The target is the chaperone NapD from Burkholderiales.

Target sequence: MTLPPTSGSSPPAELAPEIHIAGVLVHCRPAALARVERSVAALERAEPFQSSDDGKLVVVVESASSAGVVETIDAMRELPGVLDVSLVYQHAEPASSLEQEIDP

Starting nanobody, numbered sequentially along the chain: QVQLVESGGGLVQAGGSLRLSCAASGFDVDVWRMEWYRQAPGKEREGLAILHAGGHGTRYADSVKGRFTISRDNAKNTVYLQMNSLKPEDTAVYYCNVLMLEPNFRLRRYWGQGTQVTVSA

The predicted pose of the binder on its target:
Amino acid sequence: MTLPPTSGSSPPAELAPEIHIAGVLVHCRPAALARVERSVAALERAEPFQSSDDGKLVVVVESASSAGVVETIDAMRELPGVLDVSLVYQHAEPASSLEQEIDP
Amino acid sequence: QVQLVESGGGLVQAGGSLRLSCAASGFDVDVWRMEWYRQAPGKEREGLAILHAGGHGTRYADSVKGRFTISRDNAKNTVYLQMNSLKPEDTAVYYCNVLMLEPNFRLRRYWGQGTQVTVSA
């Protein structure tokens, strides 16, 4: 994993792009679940993955930066019907990781 | 174990159509996020189409919207990419992948080996 470029100069062209992927647990009232799922699905960087009738929703957040993940989590906390948002899991991977998995 | 096998690639004339298949084993294609990507020689891989987890619909890259369609057949546990109005710039190796939430709440991405699509002028 490479560190992000520092401020004050152009990022070096040789830095590999990264994809940040987070698993997020959203709690809402059961009656709000369908609305919260739709609202989450409308967010640019978020996707509902699994839900339960008791108001728990697992959301995957994907962004080019950790700041984008945080912004998306903060946006979910502001959605009507959301009681709590917890980051469960996060990692970063290189955008080109596919090449290593497909080598014959 | 999780496995993805792409097929259906080949040589096709510009303006033609091709249907790619992604046969999955070890998981159900209707539960998790399924994606198609491509990578042309010397270029970064490009995400093309997403079949969202849990029936939340599809999304397409602007470069293929209106020409490509992702779909699934749950009985065959297979995801498809229907490619219409193909252009020489669609020439690439095409890959499918799945993004899964594993029991320890870790997100894992599994890739197929890819299938070559070549579009001649």

All structures and binding effects described here are computed predictions, and none is an experimental measurement.

Problem: What happens if the nanobody's Arg109, in CDR3, is changed to His?

Solution: The mutant ranks worse than the starting design. The model cannot place either one reliably on NapD, so there are no contacts to explain the difference. The starting design remains the parent sequence, the best so far and the one on which the next mutant is built.

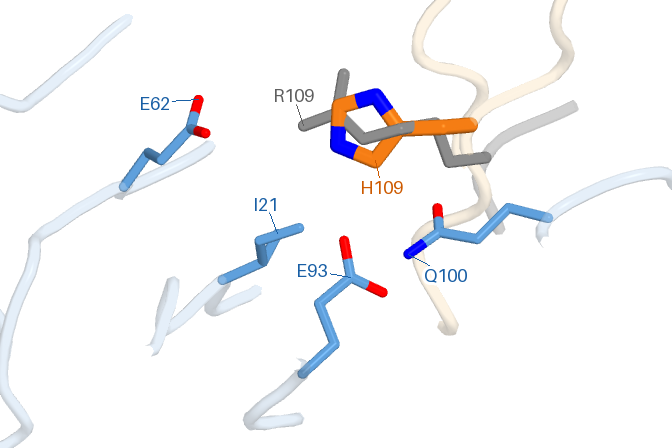
Arg109 to His, with the old side chain in gray, the new one in orange, and target residues Ile21, Glu62, Glu93 and Gln100 in blue. In every panel, a dashed line is a polar contact in that particular model; some don't hold up in repeat predictions, and the text doesn't count them.

Problem: In CDR2, what is the effect of changing Gly54 to Met?

Solution: This replacement is expected to help. The nanobody now has a defined position on the target, with Met54 lying against NapD's Pro48, Phe49 and Gln50. Glycine has no side chain, whereas methionine has a long, flexible, nonpolar one that can mold itself to proline and phenylalanine rings, which probably gives CDR2 an anchor. Met54 joins the parent sequence.

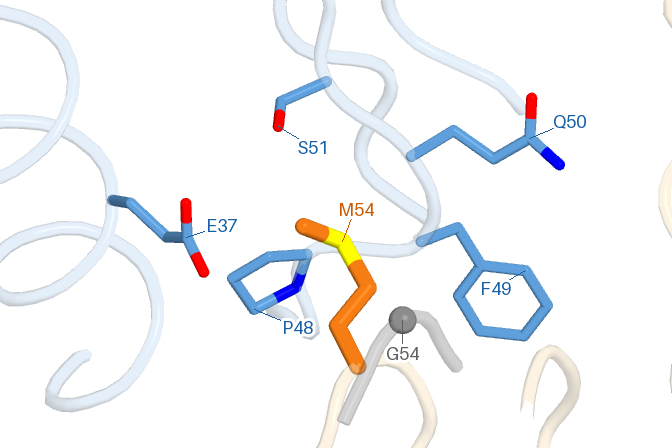
Gly54 to Met, shown with target residues Glu37, Pro48, Phe49, Gln50 and Ser51.

Problem: How does the nanobody fare with Leu107 to Arg, in CDR3?

Solution: By the model, it is less likely to bind. Leu107 rests on the target's Ile21, Val60 and Tyr89, a largely hydrophobic patch of β-strand surface, and with arginine the binding position becomes uncertain. The likely cause is the cost of pulling a charged group out of water and pressing it against nonpolar side chains. Leu107 stays.

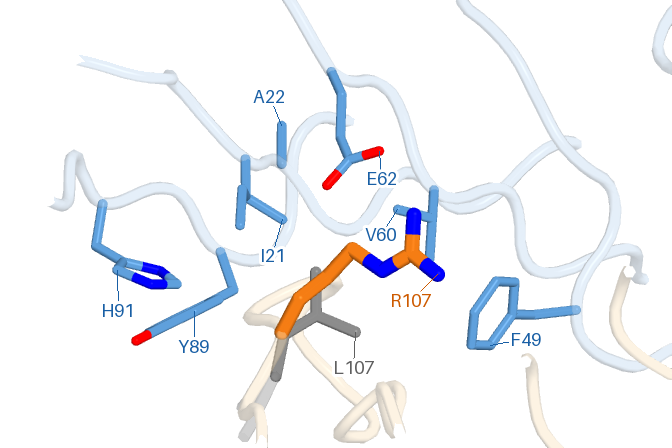
Leu107 to Arg, overlaid on the parent's pose near target residues Ile21, Val60, Glu62 and Tyr89.

Problem: What follows from pairing Ala49 to Tyr, in the framework, with Ala53 to Leu, in CDR2?

Solution: The mutant ranks far worse, and the model no longer finds a dependable complex. In the parent, the nanobody's Ala49 has no lasting contact with NapD, while Ala53 sits against the target's Phe49 and forms a backbone hydrogen bond to its Glu47. Leucine may be too large for that close approach, or tyrosine may disturb the nanobody's own fold. The two effects cannot be separated, and both alanines are retained.

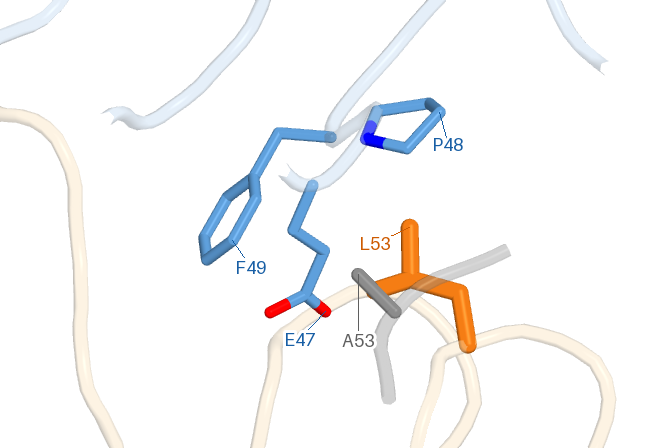
Ala53 to Leu, overlaid on the parent's pose beside target residues Glu47, Pro48 and Phe49.

Problem: What does Phe105 to Trp do in CDR3?

Solution: It is predicted to be tolerated, ranking about level with the parent. Phe105 touches the target's Val88, and the larger tryptophan ring also reaches Leu25 and Val58. However, the nanobody shifts, and its Arg45 and Trp111 lose contact with Leu98 in a target helix. The local gain and the distant loss may cancel. The parent keeps Phe105.

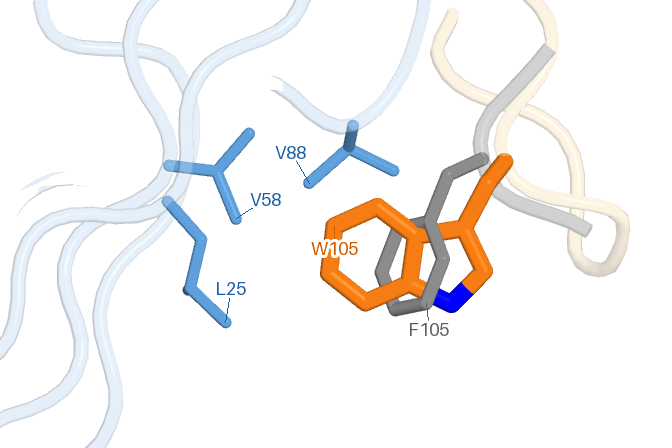
Phe105 to Trp, with target residues Leu25, Val58 and Val88.

Problem: In the framework, Glu46 is changed to His. What is the result?

Solution: The ranking is essentially unchanged. Glu46 has no steady partner on NapD, whereas His46 meets Glu101 in a target loop. The nanobody also moves, and its Arg45 leaves the target's Leu98. Trading one peripheral contact for another seems to bring no net benefit, and Glu46 remains.

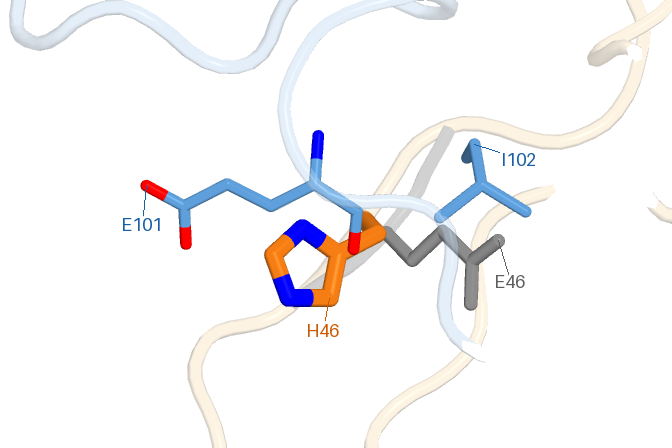
Glu46 to His, with the parent overlaid on the mutant's pose near target residues Glu101 and Ile102.

Problem: How does Leu101 to Arg, in CDR3, compare with the parent sequence?

Solution: The replacement is predicted to be damaging. Leu101 leans on the target's Val58, and with arginine in its place the model cannot settle on a pose. Valine offers a charged group neither a countercharge nor a side-chain hydrogen bond, so this probably repeats the mismatch seen at position 107. Leu101 is kept.

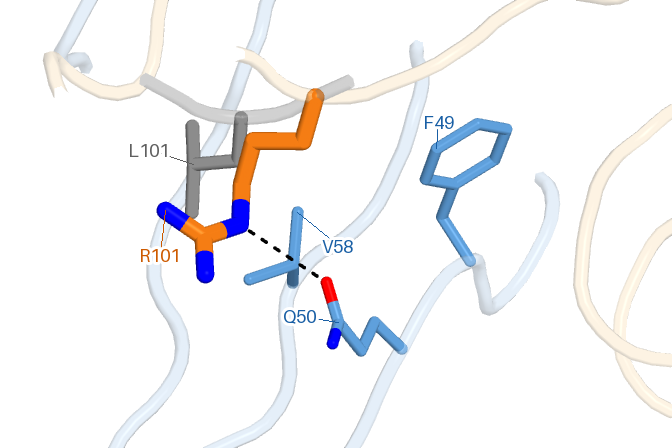
Leu101 to Arg, with target residues Phe49, Gln50 and Val58.

Problem: What happens when CDR3 carries Arg106 to Phe?

Solution: The mutant ranks about the same as the parent. Both side chains lie against the target's Tyr89, although the pose changes. Arginine's flat guanidinium group and phenylalanine's ring can each rest on an aromatic residue, which suggests that this contact needs surface more than charge. Arg106 stays.

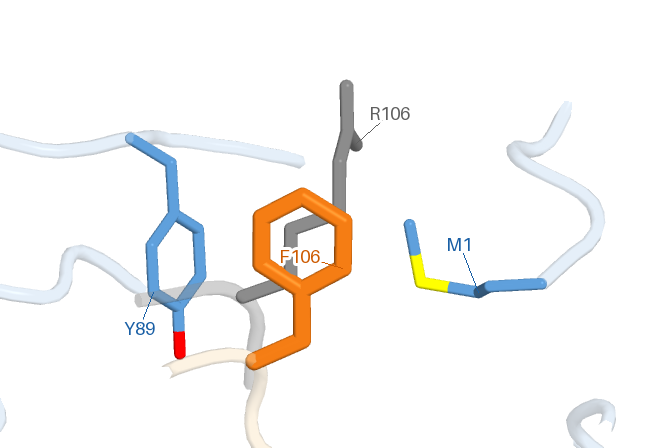
Arg106 to Phe, with target residues Met1 and Tyr89.

Problem: What is the combined effect of Val31 to Ile, in CDR1, and Ala53 to Met, in CDR2?

Solution: The pair is expected to hurt badly, leaving no reliable placement on NapD. In the parent, Val31 only grazes the target's Phe49, while Ala53 fits against that ring and makes its backbone hydrogen bond to Glu47. Both mutants that enlarge Ala53 rank far worse, which suggests there is little room here. Each carries another replacement, however, so the blame is uncertain. Neither change is adopted.

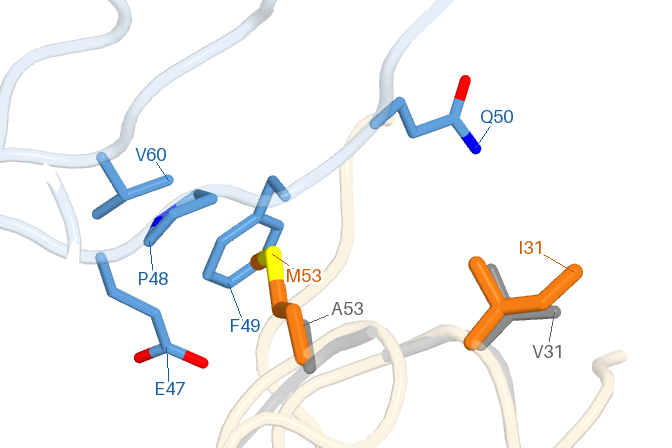
Val31 to Ile and Ala53 to Met, overlaid on the parent's pose near target residues Glu47, Pro48, Phe49, Gln50 and Val60.

Problem: Where does Leu48 to Ile, in the framework, leave the design?

Solution: It ranks about where it did before. Neither residue makes a sustained contact with NapD, and exchanging hydrophobic isomers here probably leaves the binding surface much as it is. The parent is unchanged.

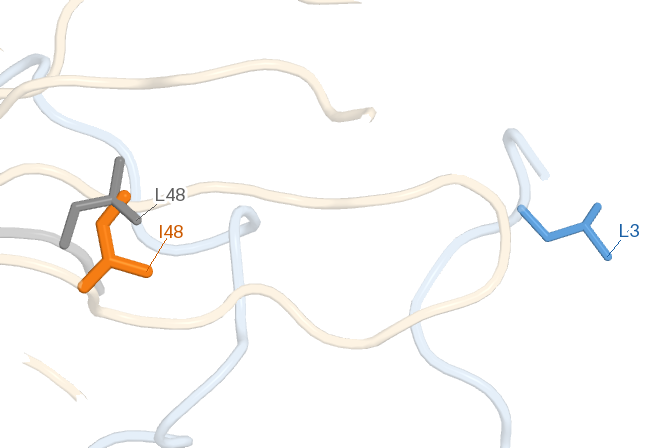
Leu48 to Ile, with target residue Leu3.

Problem: What if framework residue Glu46 is changed to Leu?

Solution: The replacement is predicted to be tolerated, with no gain. Like glutamate, leucine finds no steady partner on the target. The nanobody shifts, and its Arg45 and Trp111 come away from the target's Leu98. Since the ranking holds, neither position 46 nor those helix contacts appear decisive. Glu46 is retained.

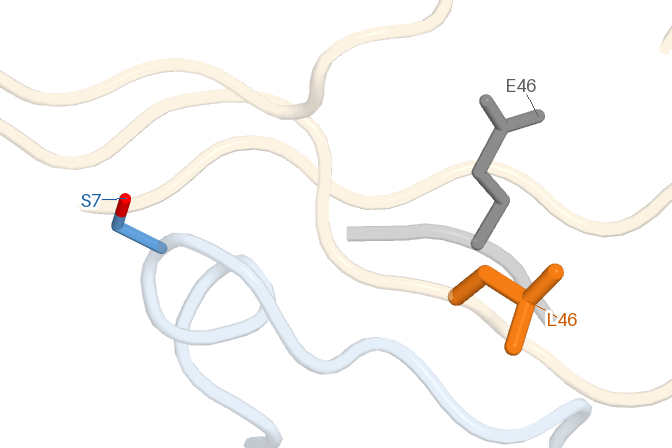
Glu46 to Leu, with target residue Ser7.

Problem: In CDR3, what is the effect of Leu107 to Pro?

Solution: By the model, this mutant is far more likely to bind. Pro107 keeps leucine's contacts with the target's Ile21 and Val60, gives up Tyr89, and gains Ala22 and Gly23. As the pose adjusts, the nanobody's Leu101 also reaches the target's Phe49 and Val60.

Alanine and glycine leave a strand's backbone accessible, so a compact ring can approach closely. Proline also restricts its own backbone and may hold CDR3 in a shape that seats Leu101 better. Together with the arginine result, this suggests that the site prefers a compact nonpolar residue. Pro107 enters the parent sequence.

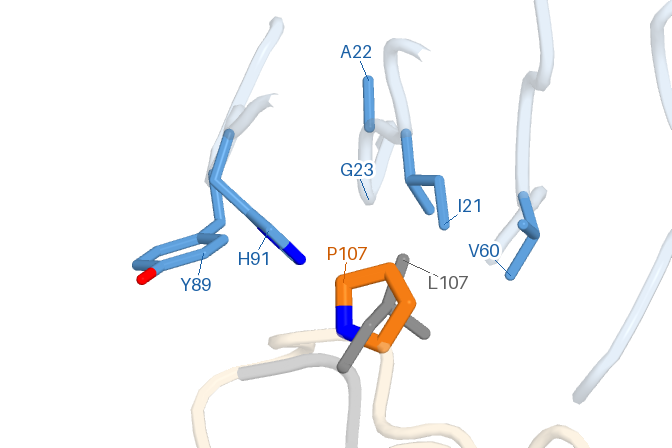
Leu107 to Pro, with target residues Ile21, Ala22, Gly23, Val60, Tyr89 and His91.

Problem: How does the design respond to Arg109 to Gly, in CDR3?

Solution: Its ranking hardly moves. In the current parent, Arg109 forms salt bridges with the target's Glu62 and Glu93, while glycine holds no steady contact at all. Salt bridges at a protein surface often contribute little, because the charges give up favorable interactions with water in order to pair, and that may be the case here. Arg109 stays in the parent.

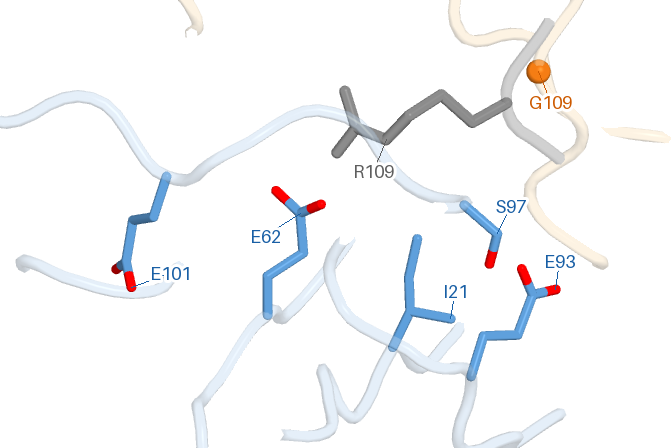
Arg109 to Gly, with target residues Ile21, Glu62, Glu93, Ser97 and Glu101.

Problem: What comes of changing Met54 to Ser in CDR2?

Solution: This replacement is expected to hurt. Serine forms a hydrogen bond to the backbone of the target's Phe49 but loses methionine's packing across Pro48, Phe49 and Gln50. The pose shifts too, separating the nanobody's Leu101 from the target's Gln50, and Pro107 from Val60. Methionine outranks both glycine and serine, so broad nonpolar contact is probably what this position supplies. Met54 is kept.

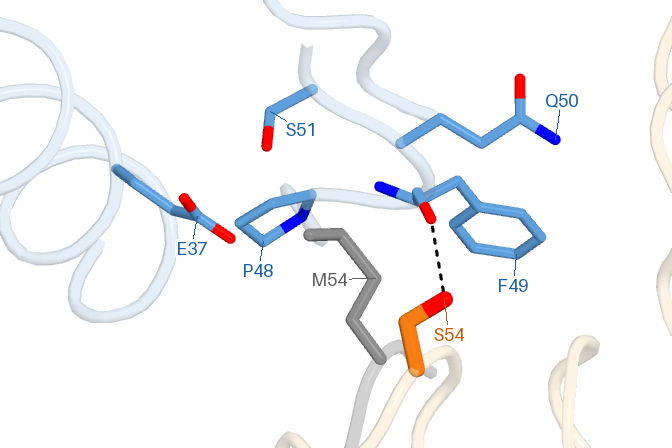
Met54 to Ser, with target residues Glu37, Pro48, Phe49, Gln50 and Ser51.

Problem: What happens when Asn104 to Gly and Arg109 to Tyr are made together in CDR3?

Solution: The pair is predicted to be advantageous. In a somewhat different pose, Tyr109 lies against the target's Ile21 and forms a hydrogen bond to Glu62, replacing arginine's salt bridges with Glu62 and Glu93. Asn104 brushes the target's Val88, and Gly104 lightly touches Val88 and Tyr89.

Tyrosine plausibly suits this mixed surface, with a ring for the isoleucine and a hydroxyl for the glutamate, while glycine may ease the bend of the loop. Neither is tested alone, so the credit belongs to the pair, and both pass into the parent sequence.

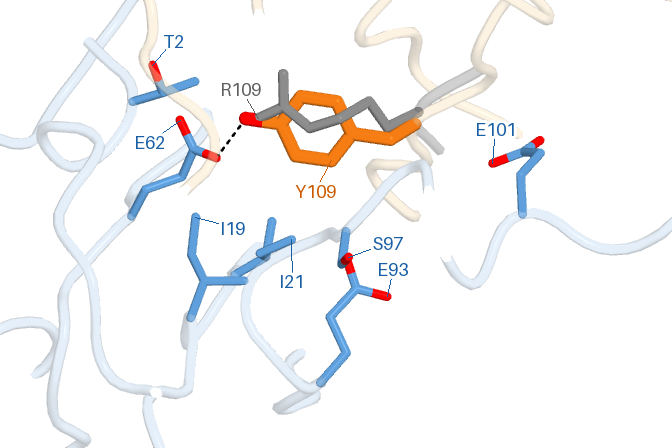
Arg109 to Tyr, with target residues including Ile19, Ile21, Glu62 and Glu93.

Problem: How does Gly47 to Glu, in the framework, fare together with Leu101 to Ile, in CDR3?

Solution: The mutant ranks worse. Position 47 of the nanobody makes no steady target contact with either residue. Ile101 keeps leucine's contacts with the target's Phe49, Val58 and Val60 but loses Gln50. Isoleucine branches closer to the backbone and may fit less well, though the glutamate could also be responsible by disturbing the framework. Neither is carried forward.

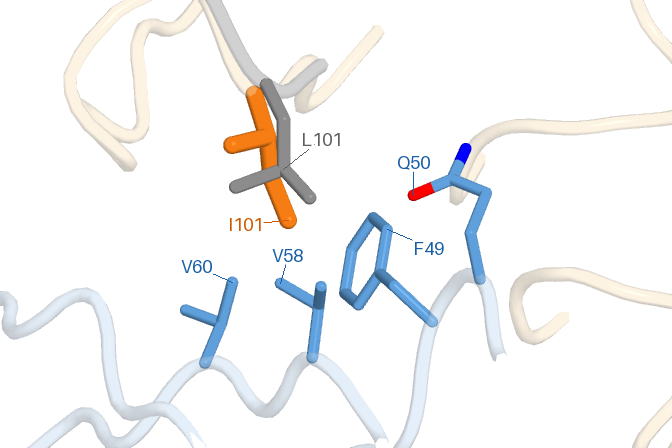
Leu101 to Ile, with target residues Phe49, Gln50, Val58 and Val60.

The best design overall carries Gly54 to Met, Asn104 to Gly, Leu107 to Pro and Arg109 to Tyr. It ranks far better than the start, and its interface is predicted with confidence.

Final sequence: QVQLVESGGGLVQAGGSLRLSCAASGFDVDVWRMEWYRQAPGKEREGLAILHAMGHGTRYADSVKGRFTISRDNAKNTVYLQMNSLKPEDTAVYYCNVLMLEPGFRPRYYWGQGTQVTVSA

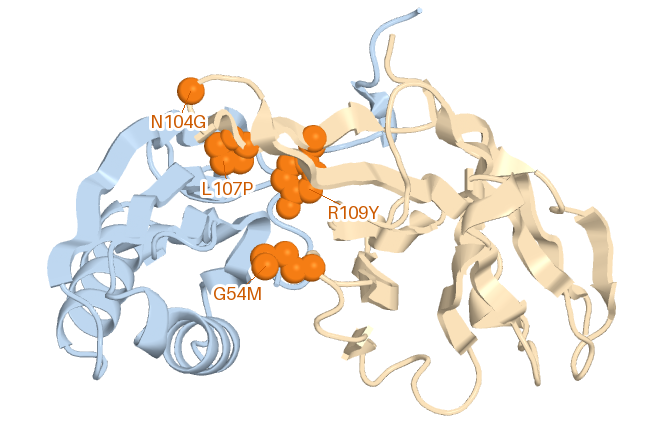
The whole final complex, with NapD in pale blue, the nanobody in pale orange, and side chains that differ from the start as orange spheres.

The predictions favor a binder that covers NapD's hydrophobic strand surface with closely fitting nonpolar side chains. The target's Phe49 is central, surrounded by the nanobody's Trp32, Arg33, Ala53, Met54, Leu99 and Leu101. Position 54 does best with a long nonpolar side chain, and leucine at 101 spans the target's Phe49, Gln50, Val58 and Val60. At 107, proline is favored against the target's Ile21, Ala22 and Gly23. Either phenylalanine or tryptophan serves at 105, by the target's Val88, and either arginine or phenylalanine at 106, by its Tyr89.

Polar groups in the final model meet the target's glutamates: Arg33 pairs with Glu47 and Glu62, His52 forms a hydrogen bond to Glu47, and His56 to Glu37, though none of these binder residues is varied. Tyr109, favored in combination with Gly104, serves both Ile21 and Glu62.

The predictions argue against arginine at 101 or 107, against glycine or serine at 54 and, less certainly, against anything bulkier than alanine at 53. They show no gain from the replacements tried at framework positions 46 and 48, and they suggest that on this target a close nonpolar fit is worth more than a surface salt bridge.